# A nanobody against an AsnC family regulator

The target was an AsnC family transcriptional regulator from Sinobacterium, possibly a single domain of it: MSINSRLLVLLQQNSRATVTELASQLGVSRITVKEHMQRLEKEAIASYTVKLKDEITAQQVRALVLIAVDQGMMKQLSSQLRGIHSVVALHSISGEYDYAATLCADNTALLDQDIDRISETEGVLRTMTSVILSTKFSR

The starting nanobody was: QVQLQESGGGLVQAGGSLRLSCKASGIIFSEFGMTWYRQAPGKERELVALIRRKGSTSTVDSVKGRFTISRDNVQNTVYLEMNNLKPEDTAVYYCNARNARRGLQYWGQGTQVTVSS

Computed backbone of the complex, before any changes:
Amino acid sequence: MSINSRLLVLLQQNSRATVTELASQLGVSRITVKEHMQRLEKEAIASYTVKLKDEITAQQVRALVLIAVDQGMMKQLSSQLRGIHSVVALHSISGEYDYAATLCADNTALLDQDIDRISETEGVLRTMTSVILSTKFSR
Amino acid sequence: QVQLQESGGGLVQAGGSLRLSCKASGIIFSEFGMTWYRQAPGKERELVALIRRKGSTSTVDSVKGRFTISRDNVQNTVYLEMNNLKPEDTAVYYCNARNARRGLQYWGQGTQVTVSS
């Protein structure tokens, strides 16, 4: 594996690892690590973020919402849905529906409010909602 | 039995005004968003204006400032006030009721609007 690939793996395991620790693990100088990190941050790393503990997120609720859209309105729809806070992902899909949205809200009342906002967005013809009861795994 | 009954269409000179009405029966009107569409000969049906359950509206650019959509939840009626009409507004106008969360959609039979120059 290249130094860039190995460095990326180490940062994905612990993004707070020090330059000194990374250099030791990679068998290179601290200057080499800094150069490769700078390259990765320019070319491959979009952002750094945090993953919250389960007890912080335990009461959050998630749903999949399938959305059928008037074809003349499809470009406008993604822009409008981006403004709905609970929508954490939006996918164009094939088949009977045109989009699939993943929603995450602090409680079911907030989830319901944002599902309703989706349903009343200009161009939305039909929605089908499945509340996620549990996540069996994620990679 | 769901029915959407459009009225108020007709022949009008350019620059004139018309008010379309669509009375709904057989639905809980307050639970539906209401939309006016139009279809000119040889063209695809297009959205003209919509009004949501809670009263907010959206109107396409070609009629913005000239057409106003409104609803009366007591009379179960949606209106399209059309001012400064142009020959390109000539079309069959259709009323549509939609509740996307329940997957329900109903259409009226349409009313002809003809704008002469």
């Amino acid at each position: 594996m290249s130094i860039n690939s190995r460095l990326l793996v180490l940062l994905q395991q612990n993004s707070r690892a020090t330059v000194t620790e990374l250099a030791s693990q990679l068998g290179v100088s601290r200057i080499t690590v800094k150069e490769h990190m700078q390259r990765l941050e320019k070319e491959a790393i979009a952002s750094y973020t945090v993953k919250l503990k389960d007890e912080i997120t335990a009461q959050q609720v998630r749903a999949l919402v399938l959305i059928a859209v008037d074809q003349g309105m499809m470009k406008q729809l993604s822009s409008q849905l981006r403004g709905i806070h609970s929508v954490v992902a939006l996918h164009s899909i094939s088949g009977e529906y045109d989009y699939a949205a993943t929603l995450c809200a602090d409680n079911t009342a907030l989830l319901d409010q944002d599902i309703d906002r989706i349903s009343e967005t200009e161009g939305v013809l039909r929605t089908m909602t499945s509340v996620i009861l549990s996540t069996k795994f994620s990679r | 039995q769901v029915q959407l009954q459009e009225s108020g269409g007709g022949l009008v000179q350019a620059g004139g005004s018309l008010r379309l009405s669509c009375k709904a029966s057989g639905i809980i009107f307050s639970e539906f968003g209401m939309t006016w569409y139009r279809q000119a000969p040889g063209k695809e049906r297009e959205l003209v204006a919509l009004i949501r359950r809670k009263g907010s509206t959206s109107t396409v650019d070609s009629v913005k400032g000239r057409f106003t959509i409104s609803r009366d939840n007591v009379q179960n009626t949606v209106y399209l006030e059309m001012n400064n009409l142009k020959p390109e507004d000539t079309a069959v106008y259709y009323c549509n009721a939609r509740n996307a969360r329940r997957g329900l959609q109903y259409w009226g039979q349409g009313t002809q609007v003809t704008v002469s120059s």

The site ran from a helix (D112, Q113, I115, D116, S119, E120) through a loop (T121 to V124) into a strand (L125 to T127). Residues in this range, 112 to 127, are the target's throughout, and all replacements are the binder's, numbered sequentially rather than by an antibody scheme. All structures and effects described here are computed predictions, untested by experiment.

In the starting design, the binder's CDR2 met E120 through R52 and R53, and E122 through L50 and S58. R53 formed salt bridges with D116 and E120. In CDR3, R98 lay against L125, the backbone of A100 hydrogen-bonded to that of T127, and R101 paired with D112 and D116. Each mutant was compared with the parent sequence, meaning the best design up to that point.

## CDR1 and CDR2 at the end of the helix

G33L and K54R together were predicted to improve binding. G33 had made no steady contact, whereas L33 packed on E120, whose side chain offers a short hydrocarbon stretch below its charge. Position 54 had no stable partner before or after. Elsewhere, binder L47 settled against E122 and R101 against D116, while S58 lost its hydrogen bond to E122. The added packing was a plausible cause, though neither replacement was tested alone. Both entered the parent sequence.

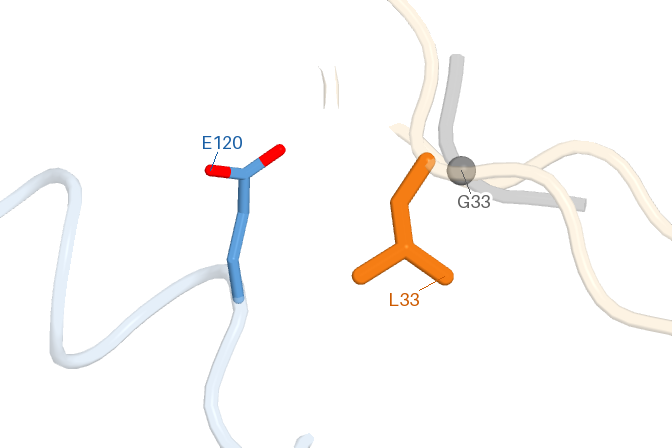
G33L beside target E120, with the old side chain in gray, the new one in orange and the target in blue. Throughout, dashed lines are the polar contacts of just the one model drawn; the discussion ignores those that don't recur across predictions.

The mutant carrying L50Y, R52Y and Q105W was predicted to impair binding severely. In the parent, L50 had rested on E122, R52 had packed on E120 and hydrogen-bonded to its backbone, and Q105 had only grazed L125. The mutant could not be placed reliably on the target. Three aromatic rings may have been too much bulk for this surface, and none was kept.

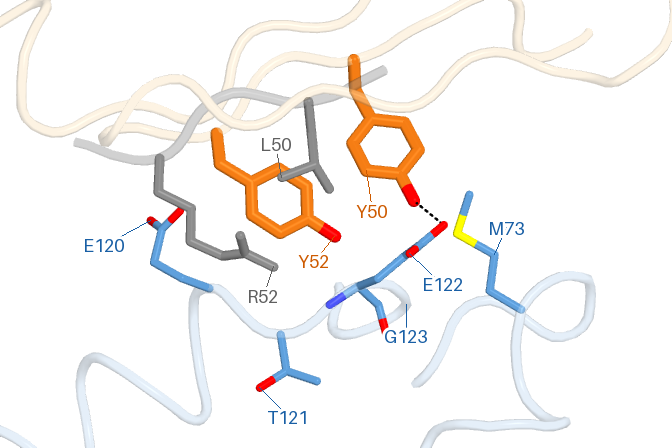
R52Y and L50Y with target residues E120 to G123.

## The target's loop and strand

For I28T, R98K and R102E, the prediction was improved binding. R98 had packed on L125, but K98 lay against V124 and hydrogen-bonded to the backbone of T121 and V124. Lysine's compact amino group may suit the backbone carbonyls of this loop. Positions 28 and 102 made no steady contact in either form. R101 gained a hydrogen bond to the D112 backbone, while L50 lost its packing on E122, R52 its hydrogen bond to E120, and R53 its salt bridge with E120. All three replacements were carried forward.

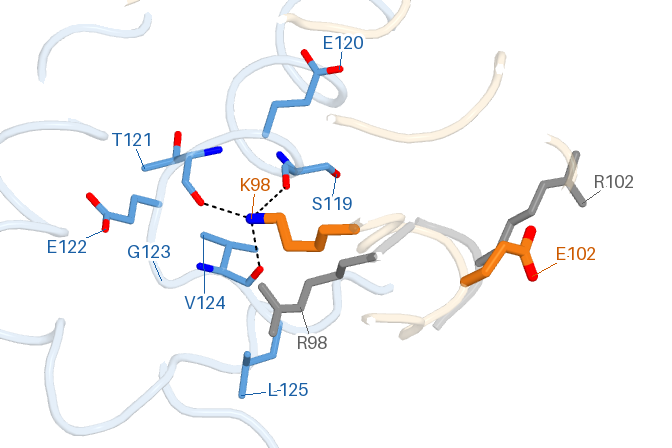
R98K and R102E with target residues S119 to L125.

R53Q, K98R and G103S were predicted to impair binding greatly. Glutamine could not form the salt bridge that R53 made with D116, arginine replaced the lysine bonded to the loop, and serine added a side chain where G103 brushed L125 and R126. No dependable pose emerged to separate these effects, and the parent stayed.

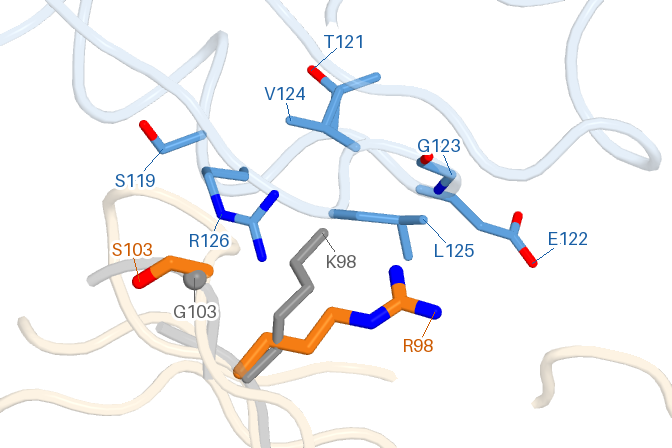
K98R and G103S laid onto the parent's pose, near target T121, V124, L125 and R126.

Pairing L33A with A100S was predicted to impair binding. A33 still touched E120. S100 kept alanine's packing on S119 and R126 and its backbone bond to T127, and added hydrogen bonds to the backbone of S119 and V124. K98, however, no longer packed on V124. The extra bonds may not have repaid the cost of burying a hydroxyl and shortening residue 33. Neither replacement was retained.

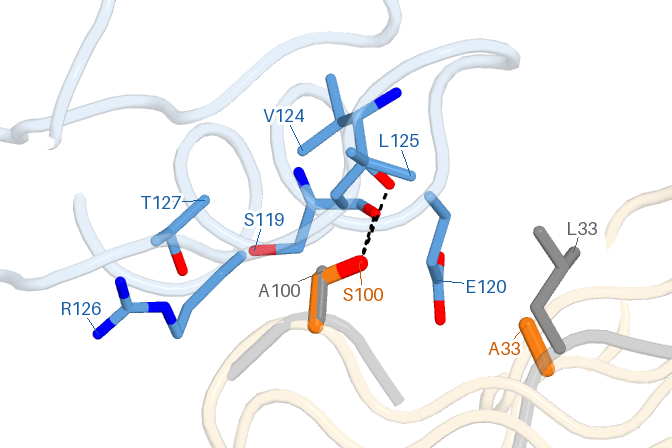
A100S and L33A with target S119, E120 and V124 to T127.

## CDR3 between helix and strand

A large impairment of binding was predicted for R54N, A100S and R101E, and the mutant was dropped. R54 had only skimmed D116, but R101 had formed salt bridges with D112 and D116 and packed on I115. No convincing complex was obtained. Because S100 had been accommodated in the previous mutant, suspicion fell mainly on the glutamate, which would bring negative charge to two aspartates.

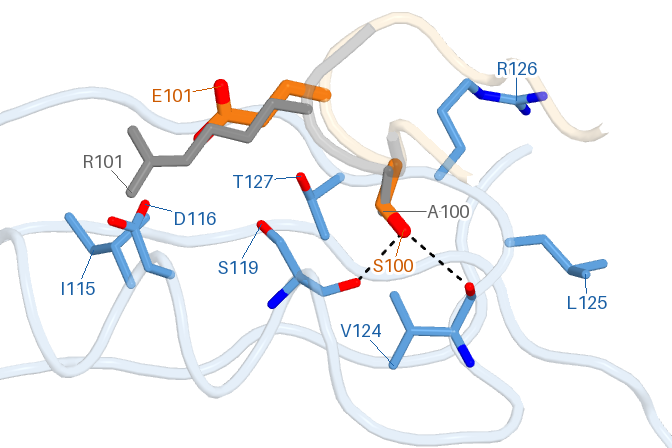
A100S and R101E with target I115, D116, S119 and T127.

R54Y, A100P and G103D were also predicted to impair binding sharply, leaving the parent unchanged. Positions 54 and 103 had made only glancing contacts, whereas A100 had paired with T127 backbone to backbone. Proline lacks an amide hydrogen and restricts the chain, so it may have disrupted that pairing, although the pose was too uncertain to tell.

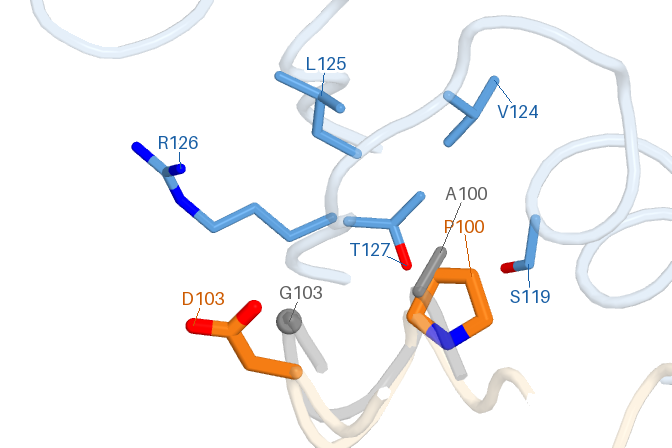
A100P and G103D with target S119 and V124 to T127.

With R101E and G103L, predicted binding was again heavily impaired, and both were set aside. The charge facing D112 and D116 was reversed, and a bulky leucine replaced the glycine beside L125 and R126. Repulsion and crowding were both plausible reasons why no reliable pose was found.

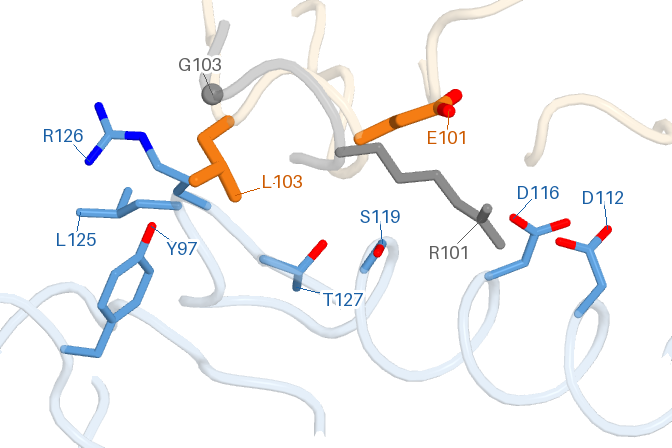
R101E and G103L superimposed on the parent's pose, near target D112, D116, L125 and R126.

The combination of R53L, K98R and G103L was predicted to impair binding drastically and was discarded. Leucine could not replace R53's salt bridge with D116, and the residues facing the loop and strand both grew. The model gave no trustworthy placement. Arginine at 98 had been compatible with the starting complex, so it was unlikely to be the whole explanation.

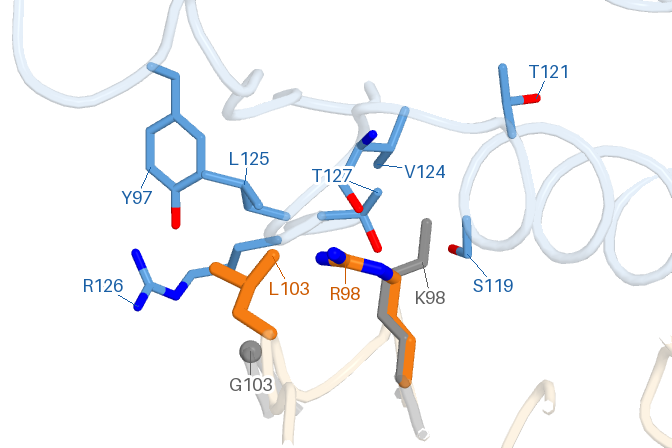
K98R and G103L laid onto the parent's pose, near target T121 and V124 to R126.

## Around E120 and its neighbours

L33T with G103S was predicted to impair binding markedly. Here the contacts could be followed: T33 hardly reached E120, while S103 packed on R126, which glycine had only brushed. K98 shifted from V124 to L125 and lost its hydrogen bond to T121, and L47 left E122. R52 regained its hydrogen bond and R53 its salt bridge with E120. The binder appeared to have shifted, giving up loop contacts for others that did not compensate. The parent was retained.

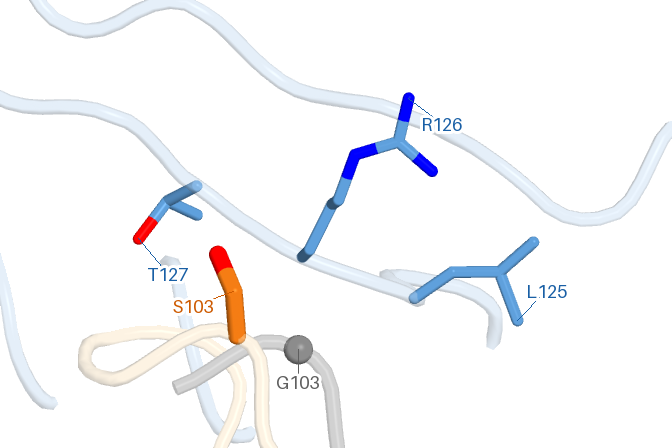
G103S beside target L125, R126 and T127.

L33S and R52H were predicted to impair binding, though less severely. Both new residues still packed on E120, and H52 added a hydrogen bond to it. The only contact lost was K98's packing on V124, so the contacts explained little. As with A33, a smaller side chain may have covered E120 less well than leucine. This pair was not carried forward.

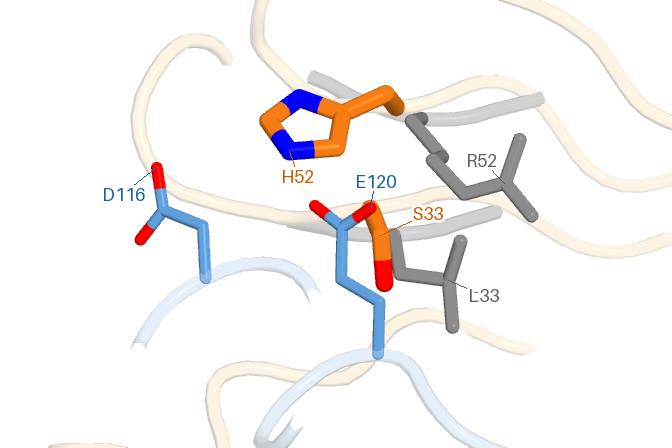
R52H and L33S with target D116 and E120.

The prediction for R52Y, R53S and K98R was greatly impaired binding, so the parent stood. Both CDR2 arginines had packed on E120, R53 had also paired with D116, and K98 had bonded to the loop. Altering all three left no credible pose, perhaps because the hold on helix and loop was disturbed at once.

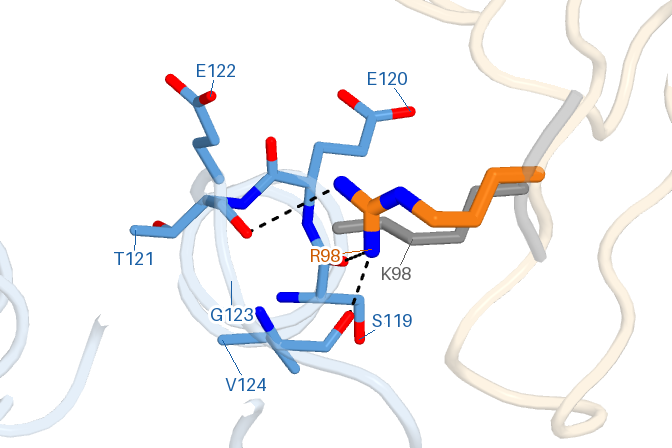
K98R with target residues S119 to V124.

E31R together with R53T was predicted to improve binding. T53 gave up the salt bridge with D116 but kept the backbone hydrogen bond and packing on E120, and added a further hydrogen bond to that glutamate. In this mutant R54, previously at the margin, formed salt bridges with D112 and D116 and packed on Q113. The shorter threonine may have made room for it. Position 31 had no steady contact, although its charge reversal could have favored approach to an acidic site. This mutant became the parent sequence.

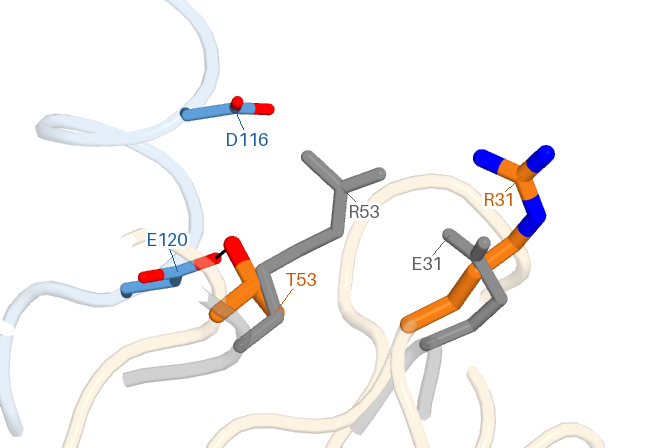
R53T and E31R with target D116 and E120.

## S119 and the flanking residues

L33T, R54I and A100V were predicted to impair binding strongly and were not adopted. Isoleucine could not sustain R54's salt bridges with D112 and D116. Threonine shortened the side chain on E120, and valine put a branch where A100 fitted against S119 and R126. Any of these could have contributed to the lack of a dependable pose.

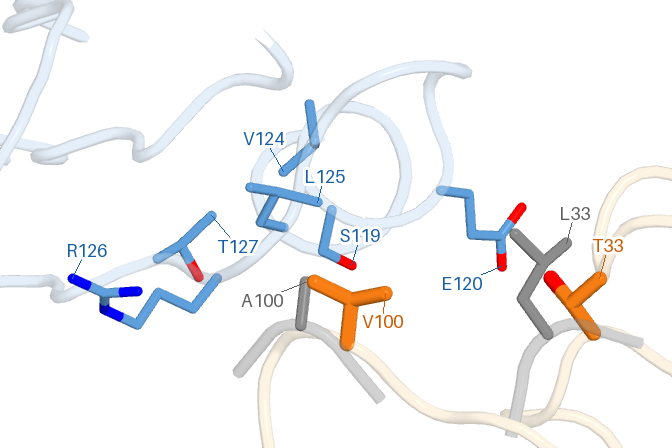
A100V and L33T with target S119, E120 and V124 to T127.

For R52N with A100N, a severe impairment of binding was predicted, and the parent was kept. R52 had lain along E120, which the shorter asparagine might not reach. At 100, asparagine would have to fit a larger, polar group into alanine's place beside S119. The complex could not be modelled with confidence.

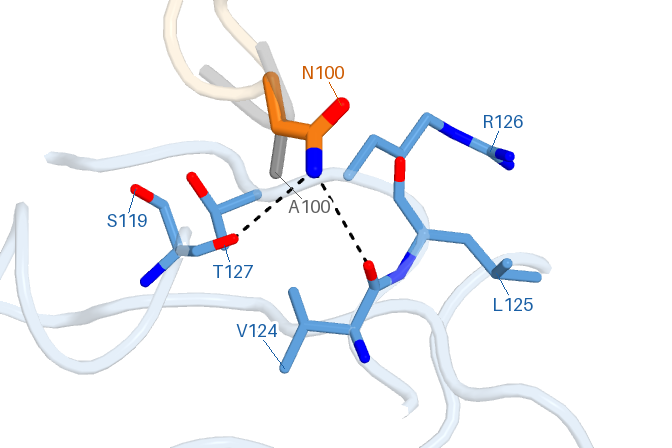
A100N with target S119 and V124 to T127.

A100V plus R101Y was likewise predicted to impair binding greatly and was rejected. Tyrosine might have packed on I115 as arginine did, but it could not form salt bridges with D112 and D116. Valine again added bulk next to the backbone bond with T127. No reliable placement was found.

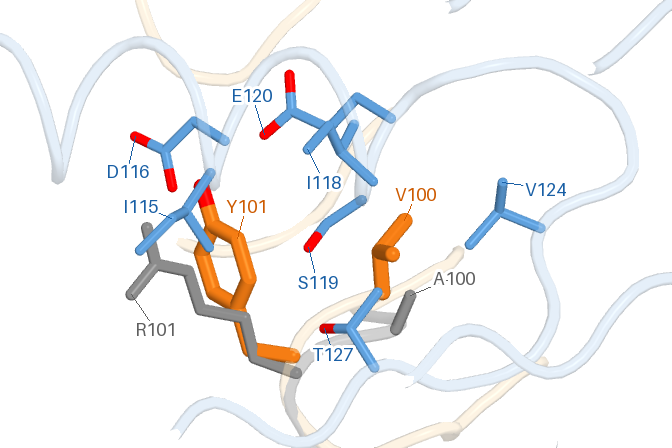
R101Y and A100V laid onto the parent's pose, near target I115, D116, S119 and T127.

T53D and A100E were predicted to impair binding profoundly, and neither was kept. Aspartate put a negative charge where threonine had hydrogen-bonded to E120, and glutamate put a long acidic chain where alanine had met S119 and R126. The pose was uncertain, but repulsion and crowding were reasonable explanations.

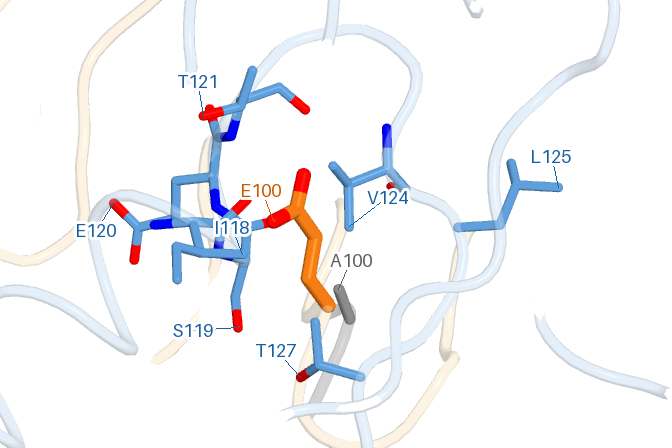
A100E superimposed on the parent's pose, near target S119, E120, V124 and T127.

Predicted binding was badly impaired by L33V, R101S and G103K, so the parent remained. Valine offered less reach toward E120, serine lacked the length and charge with which R101 engaged D112 and D116, and lysine replaced the glycine beside the strand. Without a credible pose, their contributions could not be separated.

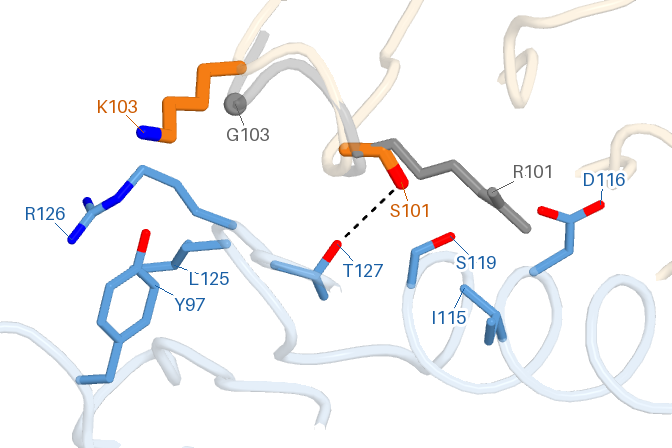
R101S and G103K with target I115, D116 and L125 to T127.

## The whole interface

The best design carried I28T, E31R, G33L, R53T, K54R, R98K and R102E. It was predicted to bind far better than the starting nanobody, with a confidently modelled interface.

Its sequence was: QVQLQESGGGLVQAGGSLRLSCKASGITFSRFLMTWYRQAPGKERELVALIRTRGSTSTVDSVKGRFTISRDNVQNTVYLEMNNLKPEDTAVYYCNAKNAREGLQYWGQGTQVTVSS

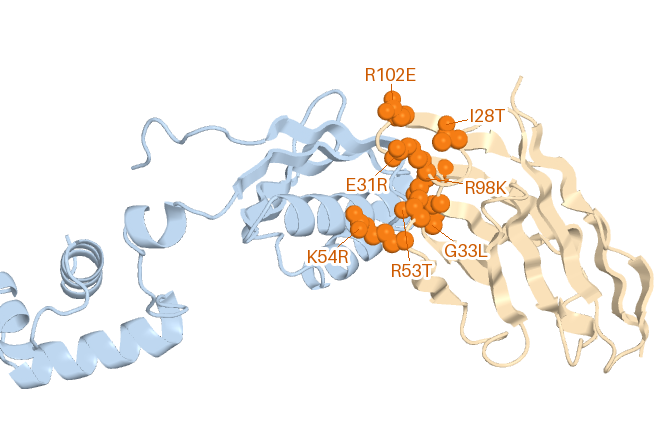
The final complex, with the target in pale blue, the binder in pale orange and side chains that differ from the start as orange spheres.

Every mutant combined replacements, so preferences at single positions remained inferences. The predictions favored positive charge opposite the target's D112 and D116, supplied by the binder's R54 and R101, with R101 also packing on I115. Around E120 they favored leucine at 33, arginine at 52 and a small, hydrogen-bonding threonine at 53. At the target's loop, they favored lysine at 98 to bond to the backbone of T121 and V124, with framework L47 against E122. Along the strand, they favored a small alanine at 100, paired through its backbone with T127, and glycine at 103.

The predictions argued against removing the charge at 101, placing acids opposite the helix, enlarging 100 or 103, shrinking L33, and putting tyrosine at 52. They favored a close fit over simply adding hydrogen bonds.